Heavy-chain substitutions in an antibody against a cystatin domain-containing protein

An isoleucine flanked by two aspartates marked the site on the target, a cystatin domain-containing protein, placing a hydrophobic side chain in an acidic stretch of strand. The binder was an antibody Fv.

Target sequence: MAGGWNLKEISSKLPEDVEKGFKEVTQHLVGASYEPVLYAGSQVVAGFNYMIICKQILSDKDATEHLVKLVINVFNEKWSIVDIDEIV

Starting design: VH: EVQLVESGGGLVKPGGSLRLSCAASGFTMFFYIMHWVRQAPGKGLEWVSSINGLYGNIYYADSVKGRFTISRDNSGNSLFLQMNSLRVEDTAVYYCARSKIVDNEYSLSRNNFNWGQGTLVTVSS VL: QSVLTQTPSASGTPGQRVTISCSGSRSNIGAGFVYWFQQFPGAAPQLLIYRNNERASGVPARFSGSKSDTSASLAISGLRSEDEAHYYCAAYDDSSNSLVFGGGTKVTVL

A model of the two together, with the target as the first chain:
Amino acid sequence: MAGGWNLKEISSKLPEDVEKGFKEVTQHLVGASYEPVLYAGSQVVAGFNYMIICKQILSDKDATEHLVKLVINVFNEKWSIVDIDEIV
Amino acid sequence: EVQLVESGGGLVKPGGSLRLSCAASGFTMFFYIMHWVRQAPGKGLEWVSSINGLYGNIYYADSVKGRFTISRDNSGNSLFLQMNSLRVEDTAVYYCARSKIVDNEYSLSRNNFNWGQGTLVTVSS
Amino acid sequence: QSVLTQTPSASGTPGQRVTISCSGSRSNIGAGFVYWFQQFPGAAPQLLIYRNNERASGVPARFSGSKSDTSASLAISGLRSEDEAHYYCAAYDDSSNSLVFGGGTKVTVL
Repeated sequence: MAGGWNLKEISSKLPEDVEKGFKEVTQHLVGASYEPVLYAGSQVVAGFNYMIICKQILSDKDATEHLVKLVINVFNEKWSIVDIDEIV
Repeated sequence: EVQLVESGGGLVKPGGSLRLSCAASGFTMFFYIMHWVRQAPGKGLEWVSSINGLYGNIYYADSVKGRFTISRDNSGNSLFLQMNSLRVEDTAVYYCARSKIVDNEYSLSRNNFNWGQGTLVTVSS
Repeated sequence: QSVLTQTPSASGTPGQRVTISCSGSRSNIGAGFVYWFQQFPGAAPQLLIYRNNERASGVPARFSGSKSDTSASLAISGLRSEDEAHYYCAAYDDSSNSLVFGGGTKVTVL
């Protein structure tokens, strides 16, 4: 059962371990790059979820940009994407 | 609104080729698994191929491996199915579909599987 | 042959409850989420239920989905003549990396 979101540490910079996790889960993605814009918060689950607002930059000719909400999870030192949604 | 529109179906002789297209609007394919699913006349739904929008993984049903190729354009707005060496048993309505790549108890997405209206492929002498 | 097993037909009179079963394995229904699709004659399938038990937009509350272990169920309470259609279950199969379907159930309203 998931707890509530902790929003008290919203920041333009990711916490150090969250940054490592973000790089780990985004390095295998194809067709676009992802640039963190905002660390929005954390949620206690069977590990931790972290909500990150990031810019998606497509590998197309125009370098099309979207703003996305990415939720990543860490459990037993393994990082994974558990949600991704387009904002704009 | 999410829309998927298939095109490129038609009548073709055995051994021939067709290229199906699926135009997507209201979303970009990079957040979804895109599928081709077919339905032979009077039969059930049969998965044909998928491409994972985030990771790029591509999978095929055994019945089409080596003959069909799924692809998408760089914008993430069009999905394709190149069908070669067509056989009579490939006769079906071909649907484009999308499903959410990541779907779990934390997902905020709704209506996370969508179908196009289909395009008919008839393989006949 | 479909990967998921559905009985081929089910029937009821208006107002009755009809239940459709879908049997799979640990690598598909047991590993992930179940979809249910409704298909009327001559039309494309439409999303009915996703994430095991979530109704798609516009789907009446009389449709409900559930999952237990490697099986899933779709129930139609208060059956109406407009519910006469084919119903398909589906799930992702993580052993074959494919989307797998049931064979479909034709629901007849008597």

Numbering ran sequentially along each chain, not by an antibody scheme. In the starting design that isoleucine, target Ile84, met heavy-chain Phe31 of CDR-H1, Leu54 of CDR-H2 and Lys100 of CDR-H3; no light-chain residue figured in the interface. Every structure here was computed, and every outcome was judged from the modelled interface rather than measured.

Variant 1. Serine in place of heavy-chain Asn104, with threonine in place of heavy-chain Ser107, was predicted to be tolerated, making no appreciable difference. The shorter serine lost asparagine's hydrogen bond to the backbone of target Val82, while threonine only grazed target Val82 and Asp83. That CDR-H3 hydrogen bond therefore seemed dispensable. The starting design was kept.

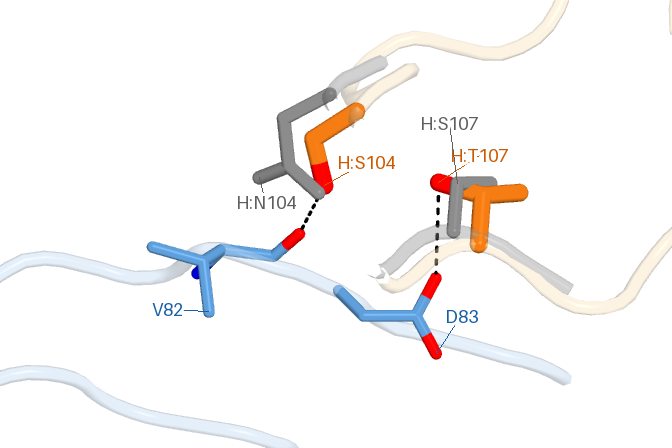
Serine in place of heavy-chain Asn104 and threonine in place of heavy-chain Ser107 near target Val82 and Asp83, with old side chains gray, new ones orange and target residues blue. Throughout, dashed lines are the polar contacts of just the one model drawn; the text goes by what most predictions agree on, which may be fewer bonds.

Variant 2. Tryptophan in place of heavy-chain Phe31 and tyrosine in place of heavy-chain Leu54 were predicted to be strongly damaging. The phenylalanine had rested against target Gln56, Val68, Ile84 and Glu86, and the leucine against target Leu29 and Ile84. Larger rings may have crowded this shared surface, but the variant could not be placed reliably on the target.

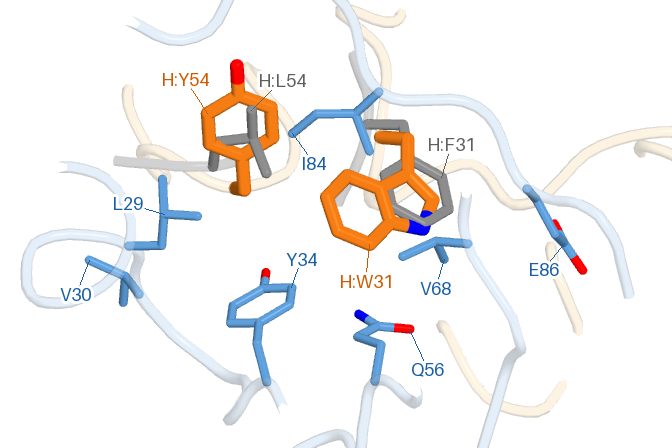
Tryptophan in place of heavy-chain Phe31 and tyrosine in place of heavy-chain Leu54, with target Leu29, Val68 and Ile84.

Variant 3. Leucine in place of both heavy-chain Phe30 and Gly56 was predicted to be very damaging. The ring had covered target Gly31 and Leu58, and the glycine had skimmed target Val30. No dependable complex emerged, so lost aromatic packing and added bulk in CDR-H2 were only possible explanations.

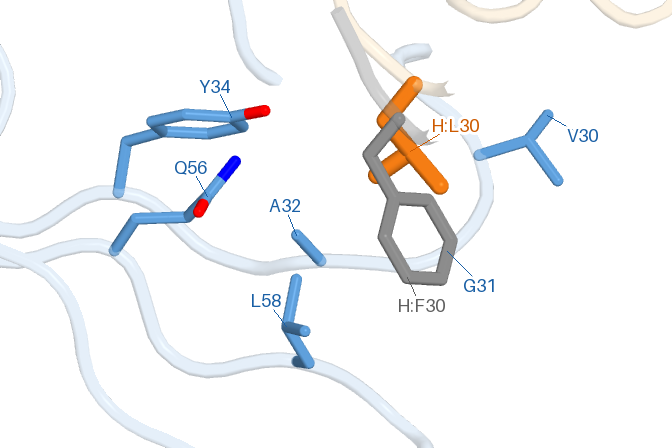
Leucine in place of heavy-chain Phe30, with target Gly31 and Leu58.

Variant 4. Pairing tryptophan in place of heavy-chain Phe31 with histidine in place of heavy-chain Leu54 was predicted to be severely damaging. The binding geometry was uncertain. Tryptophan, shared with variant 2, was a natural suspect, although polar histidine may also have been a poor match for target Leu29 and Ile84.

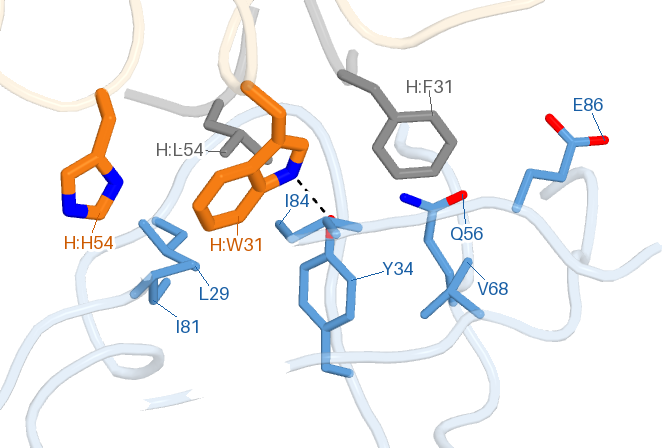
Tryptophan in place of heavy-chain Phe31 and histidine in place of heavy-chain Leu54, with target Leu29, Val68 and Ile84.

Variant 5. Methionine in place of heavy-chain Leu54 and phenylalanine in place of heavy-chain Val102 were predicted to be strongly advantageous. Methionine preserved the packing against target Leu29 and Ile84 and the backbone hydrogen bond with target Val30. Phenylalanine kept valine's contacts along target Ile81, Val82 and Asp83 and reached Ile84 as well. Heavy-chain Tyr106 also moved from target Ala2 and Val45 to Trp5 and Gln43. Fuller burial of the isoleucine plausibly helped, though neither substitution was isolated. Both were carried forward.

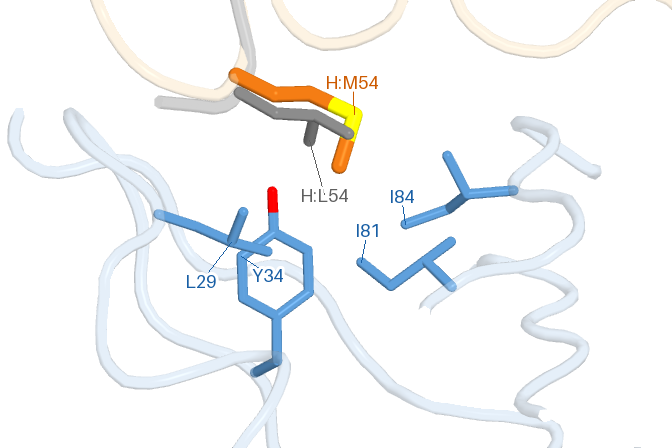
Methionine in place of heavy-chain Leu54, with target Leu29 and Ile84.

Variant 6. With serine in place of heavy-chain Thr28 and lysine in place of heavy-chain Ser107, the predicted effect was highly damaging. In the best design so far, the original residues hydrogen-bonded to target Glu86 and Asp83, respectively. Both bonds disappeared, and lysine found no lasting partner despite the acidic surroundings.

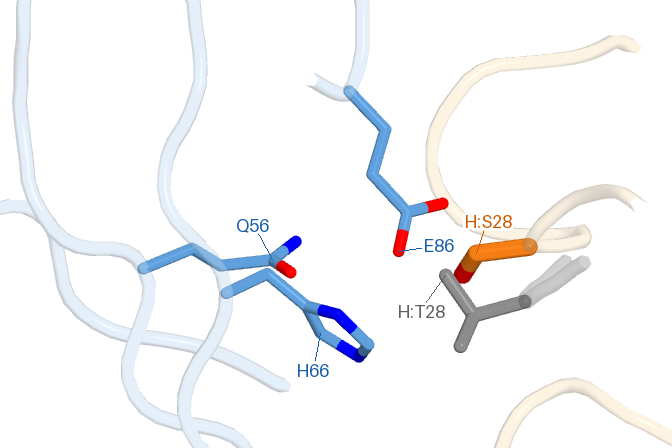
Serine in place of heavy-chain Thr28, with target His66 and Glu86.

Variant 7. Valine in place of heavy-chain Phe102, alongside aspartate in place of heavy-chain Asn112, was predicted to be strongly damaging. No trustworthy placement was found. The asparagine had made no consistent target contact, so losing the ring along target Ile81 to Ile84 was a plausible cause, though added negative charge could have contributed.

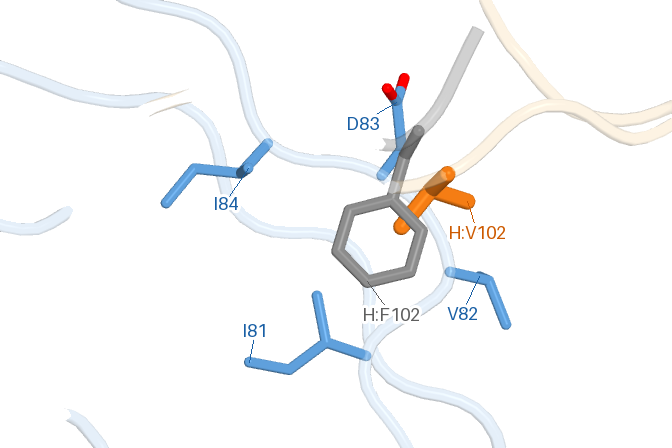
Valine in place of heavy-chain Phe102, with target Ile81 to Ile84.

Variant 8. Leucine in place of heavy-chain Phe102 and proline in place of heavy-chain Leu108 were predicted to be very damaging. The new leucine reached target Ile81 and Val82 but no longer Asp83 or Ile84. Proline settled against target Asp83, giving up the packing against target Lys69 and Asp85 and a backbone hydrogen bond to the latter. Its lack of an amide hydrogen could explain that broken bond.

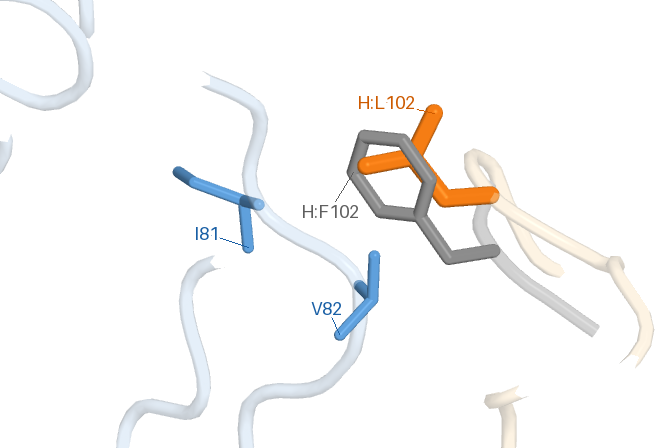
Leucine in place of heavy-chain Phe102 near target Ile81 and Val82, with the old binder superposed on the new pose.

Variant 9. For lysine in place of heavy-chain Thr28 and asparagine in place of heavy-chain Phe31, the predicted effect was severely damaging. The pair removed a hydroxyl bonded to target Glu86 and a ring lying over target Val68 and Ile84. CDR-H1 may have lost its footing, but the model was too uncertain to show new contacts.

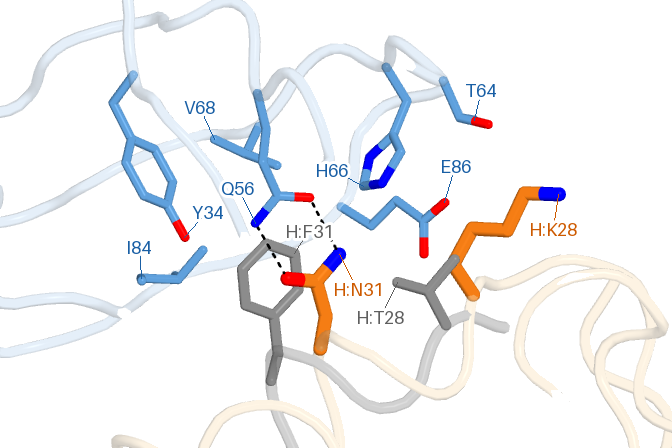
Lysine in place of heavy-chain Thr28 and asparagine in place of heavy-chain Phe31, with target Val68, Ile84 and Glu86.

Variant 10. Asparagine in place of heavy-chain Phe31, with histidine in place of heavy-chain Ser109, was predicted to be damaging. Asparagine hydrogen-bonded to target Gln56 and Glu86, and histidine to target Asp85, which serine had only brushed. These bonds apparently did not repay the lost aromatic packing or the withdrawal of heavy-chain Met54 from target Leu29.

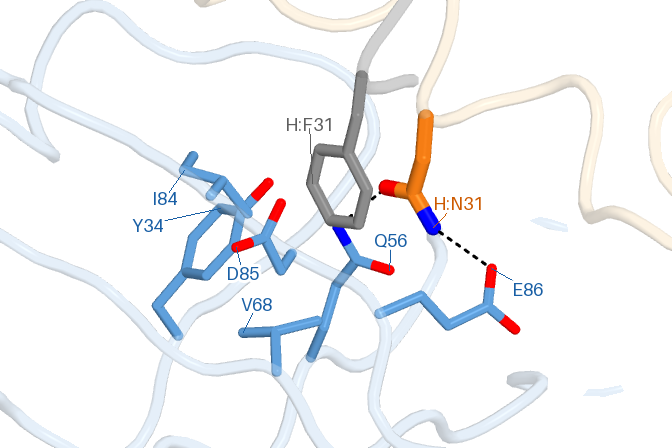
Asparagine in place of heavy-chain Phe31, with target Gln56, Ile84 and Glu86.

Variant 11. Lysine in place of heavy-chain Asn57 and threonine in place of heavy-chain Asn104 were predicted to be advantageous. Neither residue at heavy-chain position 57 engaged the target consistently, and threonine gave up the hydrogen bond to the backbone of target Val82, so direct contacts did not explain the gain. It may have been indirect: heavy-chain Phe30 now met target Ala32 and Gln56, and heavy-chain Phe31 met target His66. This became the best design so far.

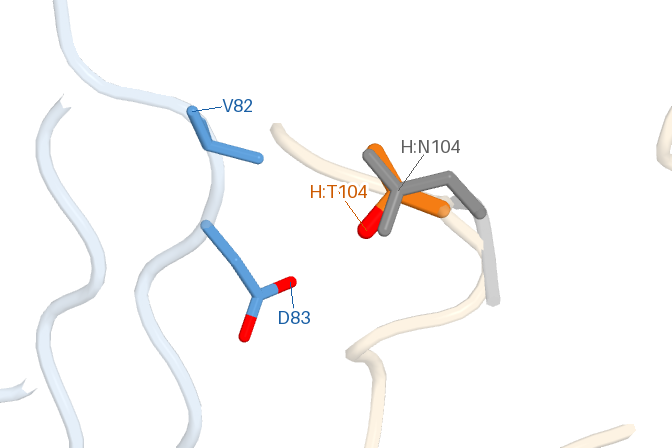
Threonine in place of heavy-chain Asn104, with target Val82 and Asp83.

Variant 12. Combining arginine in place of heavy-chain Lys100 with glutamine in place of heavy-chain Leu108 was predicted to be damaging. Arginine retained the salt bridges to target Asp83 and Asp85 but not the hydrogen bond to the backbone of target Ile84. Glutamine lost leucine's packing and backbone bond with target Asp85. Preserving the charge was apparently not enough in this pairing.

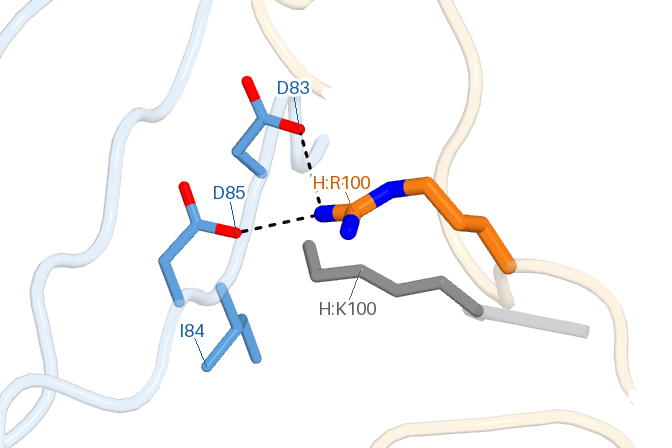
Arginine in place of heavy-chain Lys100, with target Asp83, Ile84 and Asp85.

Variant 13. Tyrosine in place of heavy-chain Phe31 and leucine in place of heavy-chain Phe102 were predicted to be highly damaging. Both phenylalanines had pressed against target Ile84. Adding a hydroxyl to one and shrinking the other may have spoiled that cluster, although no reliable complex was available to check.

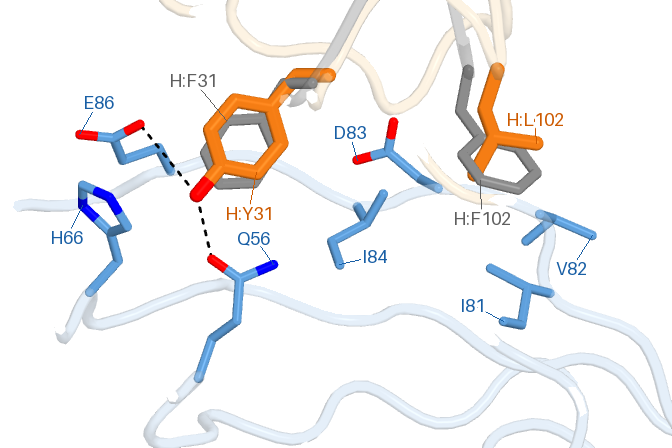
Tyrosine in place of heavy-chain Phe31 and leucine in place of heavy-chain Phe102, with target His66, Ile81 and Ile84.

Variant 14. Valine in place of heavy-chain Ile33, with glycine in place of heavy-chain Tyr106, was predicted to be strongly damaging. Heavy-chain position 33 had no persistent target contact in either form. The tyrosine, however, had packed against target Trp5, Gln43, Val82 and Asp83 and hydrogen-bonded to target Gln43, Asn49 and Lys69; glycine kept none of this. Heavy-chain Lys100 and Leu108 also lost hydrogen bonds, suggesting a wider loosening of CDR-H3.

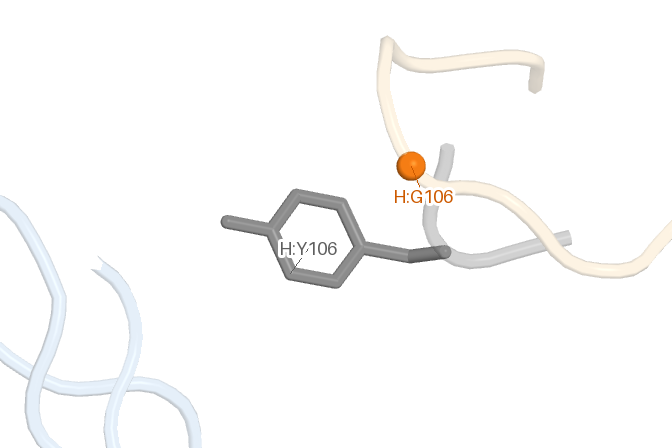
Glycine in place of heavy-chain Tyr106, with the old binder superposed on the new pose and no target residue near enough to draw.

Variant 15. With leucine in place of heavy-chain Met54 and asparagine in place of heavy-chain Leu108, the predicted effect was very damaging. Leucine reproduced methionine's contacts, whereas asparagine lost the packing and backbone bond with target Asp85. Heavy-chain Lys100 also released the backbone of target Ile84. The contacts pointed toward CDR-H3, without excluding a cost from removing methionine.

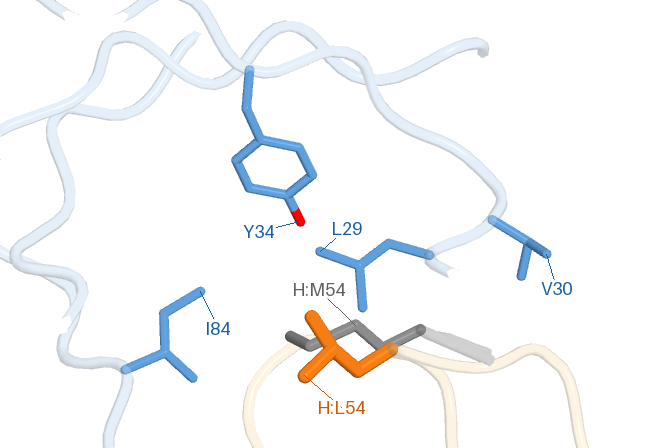
Leucine in place of heavy-chain Met54, with target Leu29, Val30 and Ile84.

Variant 16. Leucine in place of heavy-chain Gly53 and asparagine in place of heavy-chain Thr104 were predicted to be advantageous. Leucine merely grazed target Gly31, as glycine had target Val30, but neighbouring heavy-chain Met54 gained a backbone hydrogen bond with target Gly31. Asparagine packed against target Val82 and recovered the bond to its backbone. These gains seemingly outweighed losses elsewhere, including the links from heavy-chain Lys100 to target Ile84 and Asp85. Both substitutions were retained.

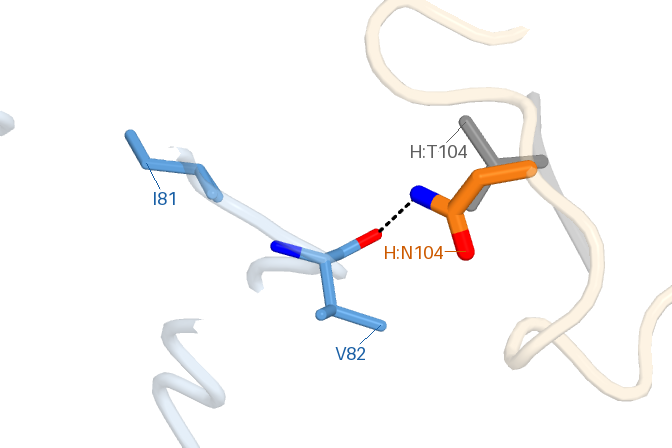
Asparagine in place of heavy-chain Thr104 near target Ile81 and Val82, with the old binder superposed on the new pose.

Variant 17. Alanine in place of heavy-chain Tyr55 and arginine in place of heavy-chain Tyr106 were predicted to be severely damaging. The first ring had leaned on target His28 and Leu29, the second on target Val45 and Val82. Alanine scarcely reached target Val30, and arginine held no stable contact. Lost aromatic packing probably contributed, along with the broken bonds to the target backbone at Gly31 and Val82.

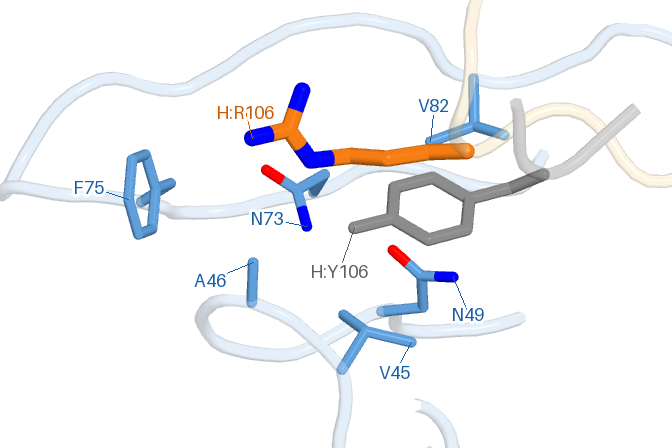
Arginine in place of heavy-chain Tyr106, with target Val45, Asn49 and Val82.

Variant 18. Leucine in place of heavy-chain Phe31, together with aspartate in place of heavy-chain Tyr106, was predicted to be strongly damaging. The antibody shifted on the target, and leucine kept target Ile84 and Glu86 but lost Gln56, His66 and Val68. Aspartate exchanged packing against target Val45 and Val82 for hydrogen bonds with target Trp5 and Lys69, apparently a poor trade.

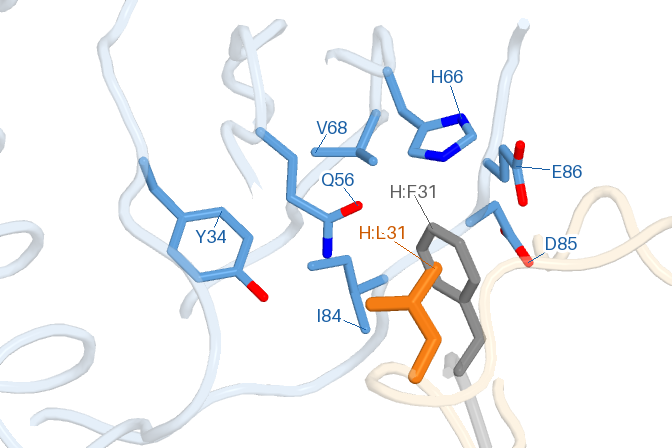
Leucine in place of heavy-chain Phe31, with target Val68, Ile84 and Glu86.

The best design overall was variant 16, which differed from the start by heavy-chain Leu53, Met54, Lys57 and Phe102. Together these were predicted to be strongly advantageous, and the interface was modelled with confidence.

Final design: VH: EVQLVESGGGLVKPGGSLRLSCAASGFTMFFYIMHWVRQAPGKGLEWVSSINLMYGKIYYADSVKGRFTISRDNSGNSLFLQMNSLRVEDTAVYYCARSKIFDNEYSLSRNNFNWGQGTLVTVSS VL: QSVLTQTPSASGTPGQRVTISCSGSRSNIGAGFVYWFQQFPGAAPQLLIYRNNERASGVPARFSGSKSDTSASLAISGLRSEDEAHYYCAAYDDSSNSLVFGGGTKVTVL

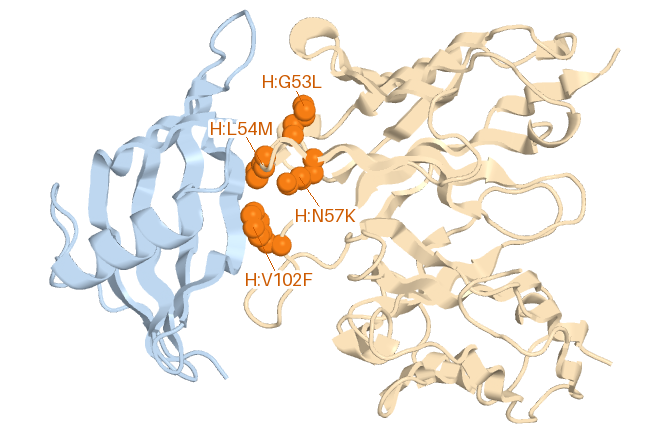
The whole final complex, with the target pale blue, the binder pale orange and side chains that differ from the start as orange spheres.

The predictions favored a hydrophobic cluster around target Ile84, built from phenylalanines at heavy-chain positions 31 and 102 and methionine at 54. Further aromatic rings flanked it: heavy-chain Phe30 by target Leu58, heavy-chain Tyr55 by target His28 and Leu29, and heavy-chain Tyr106 by target Val45 and Val82. The acidic strand was matched by heavy-chain Lys100 at target Asp83 and the hydroxyl of heavy-chain Thr28 at target Glu86, while CDR-H2 paired its backbone with target Val30 and Gly31. Heavy-chain position 104 accepted several small polar residues.

Because substitutions came in pairs, these individual preferences remained inferences. The predictions disfavored variants that enlarged, shrank or added polarity to heavy-chain Phe31, removed the other interface rings, or replaced heavy-chain Leu108 with proline or an amide side chain. Even beside so many carboxylates, new hydrogen bonds did not appear to compensate for lost aromatic packing.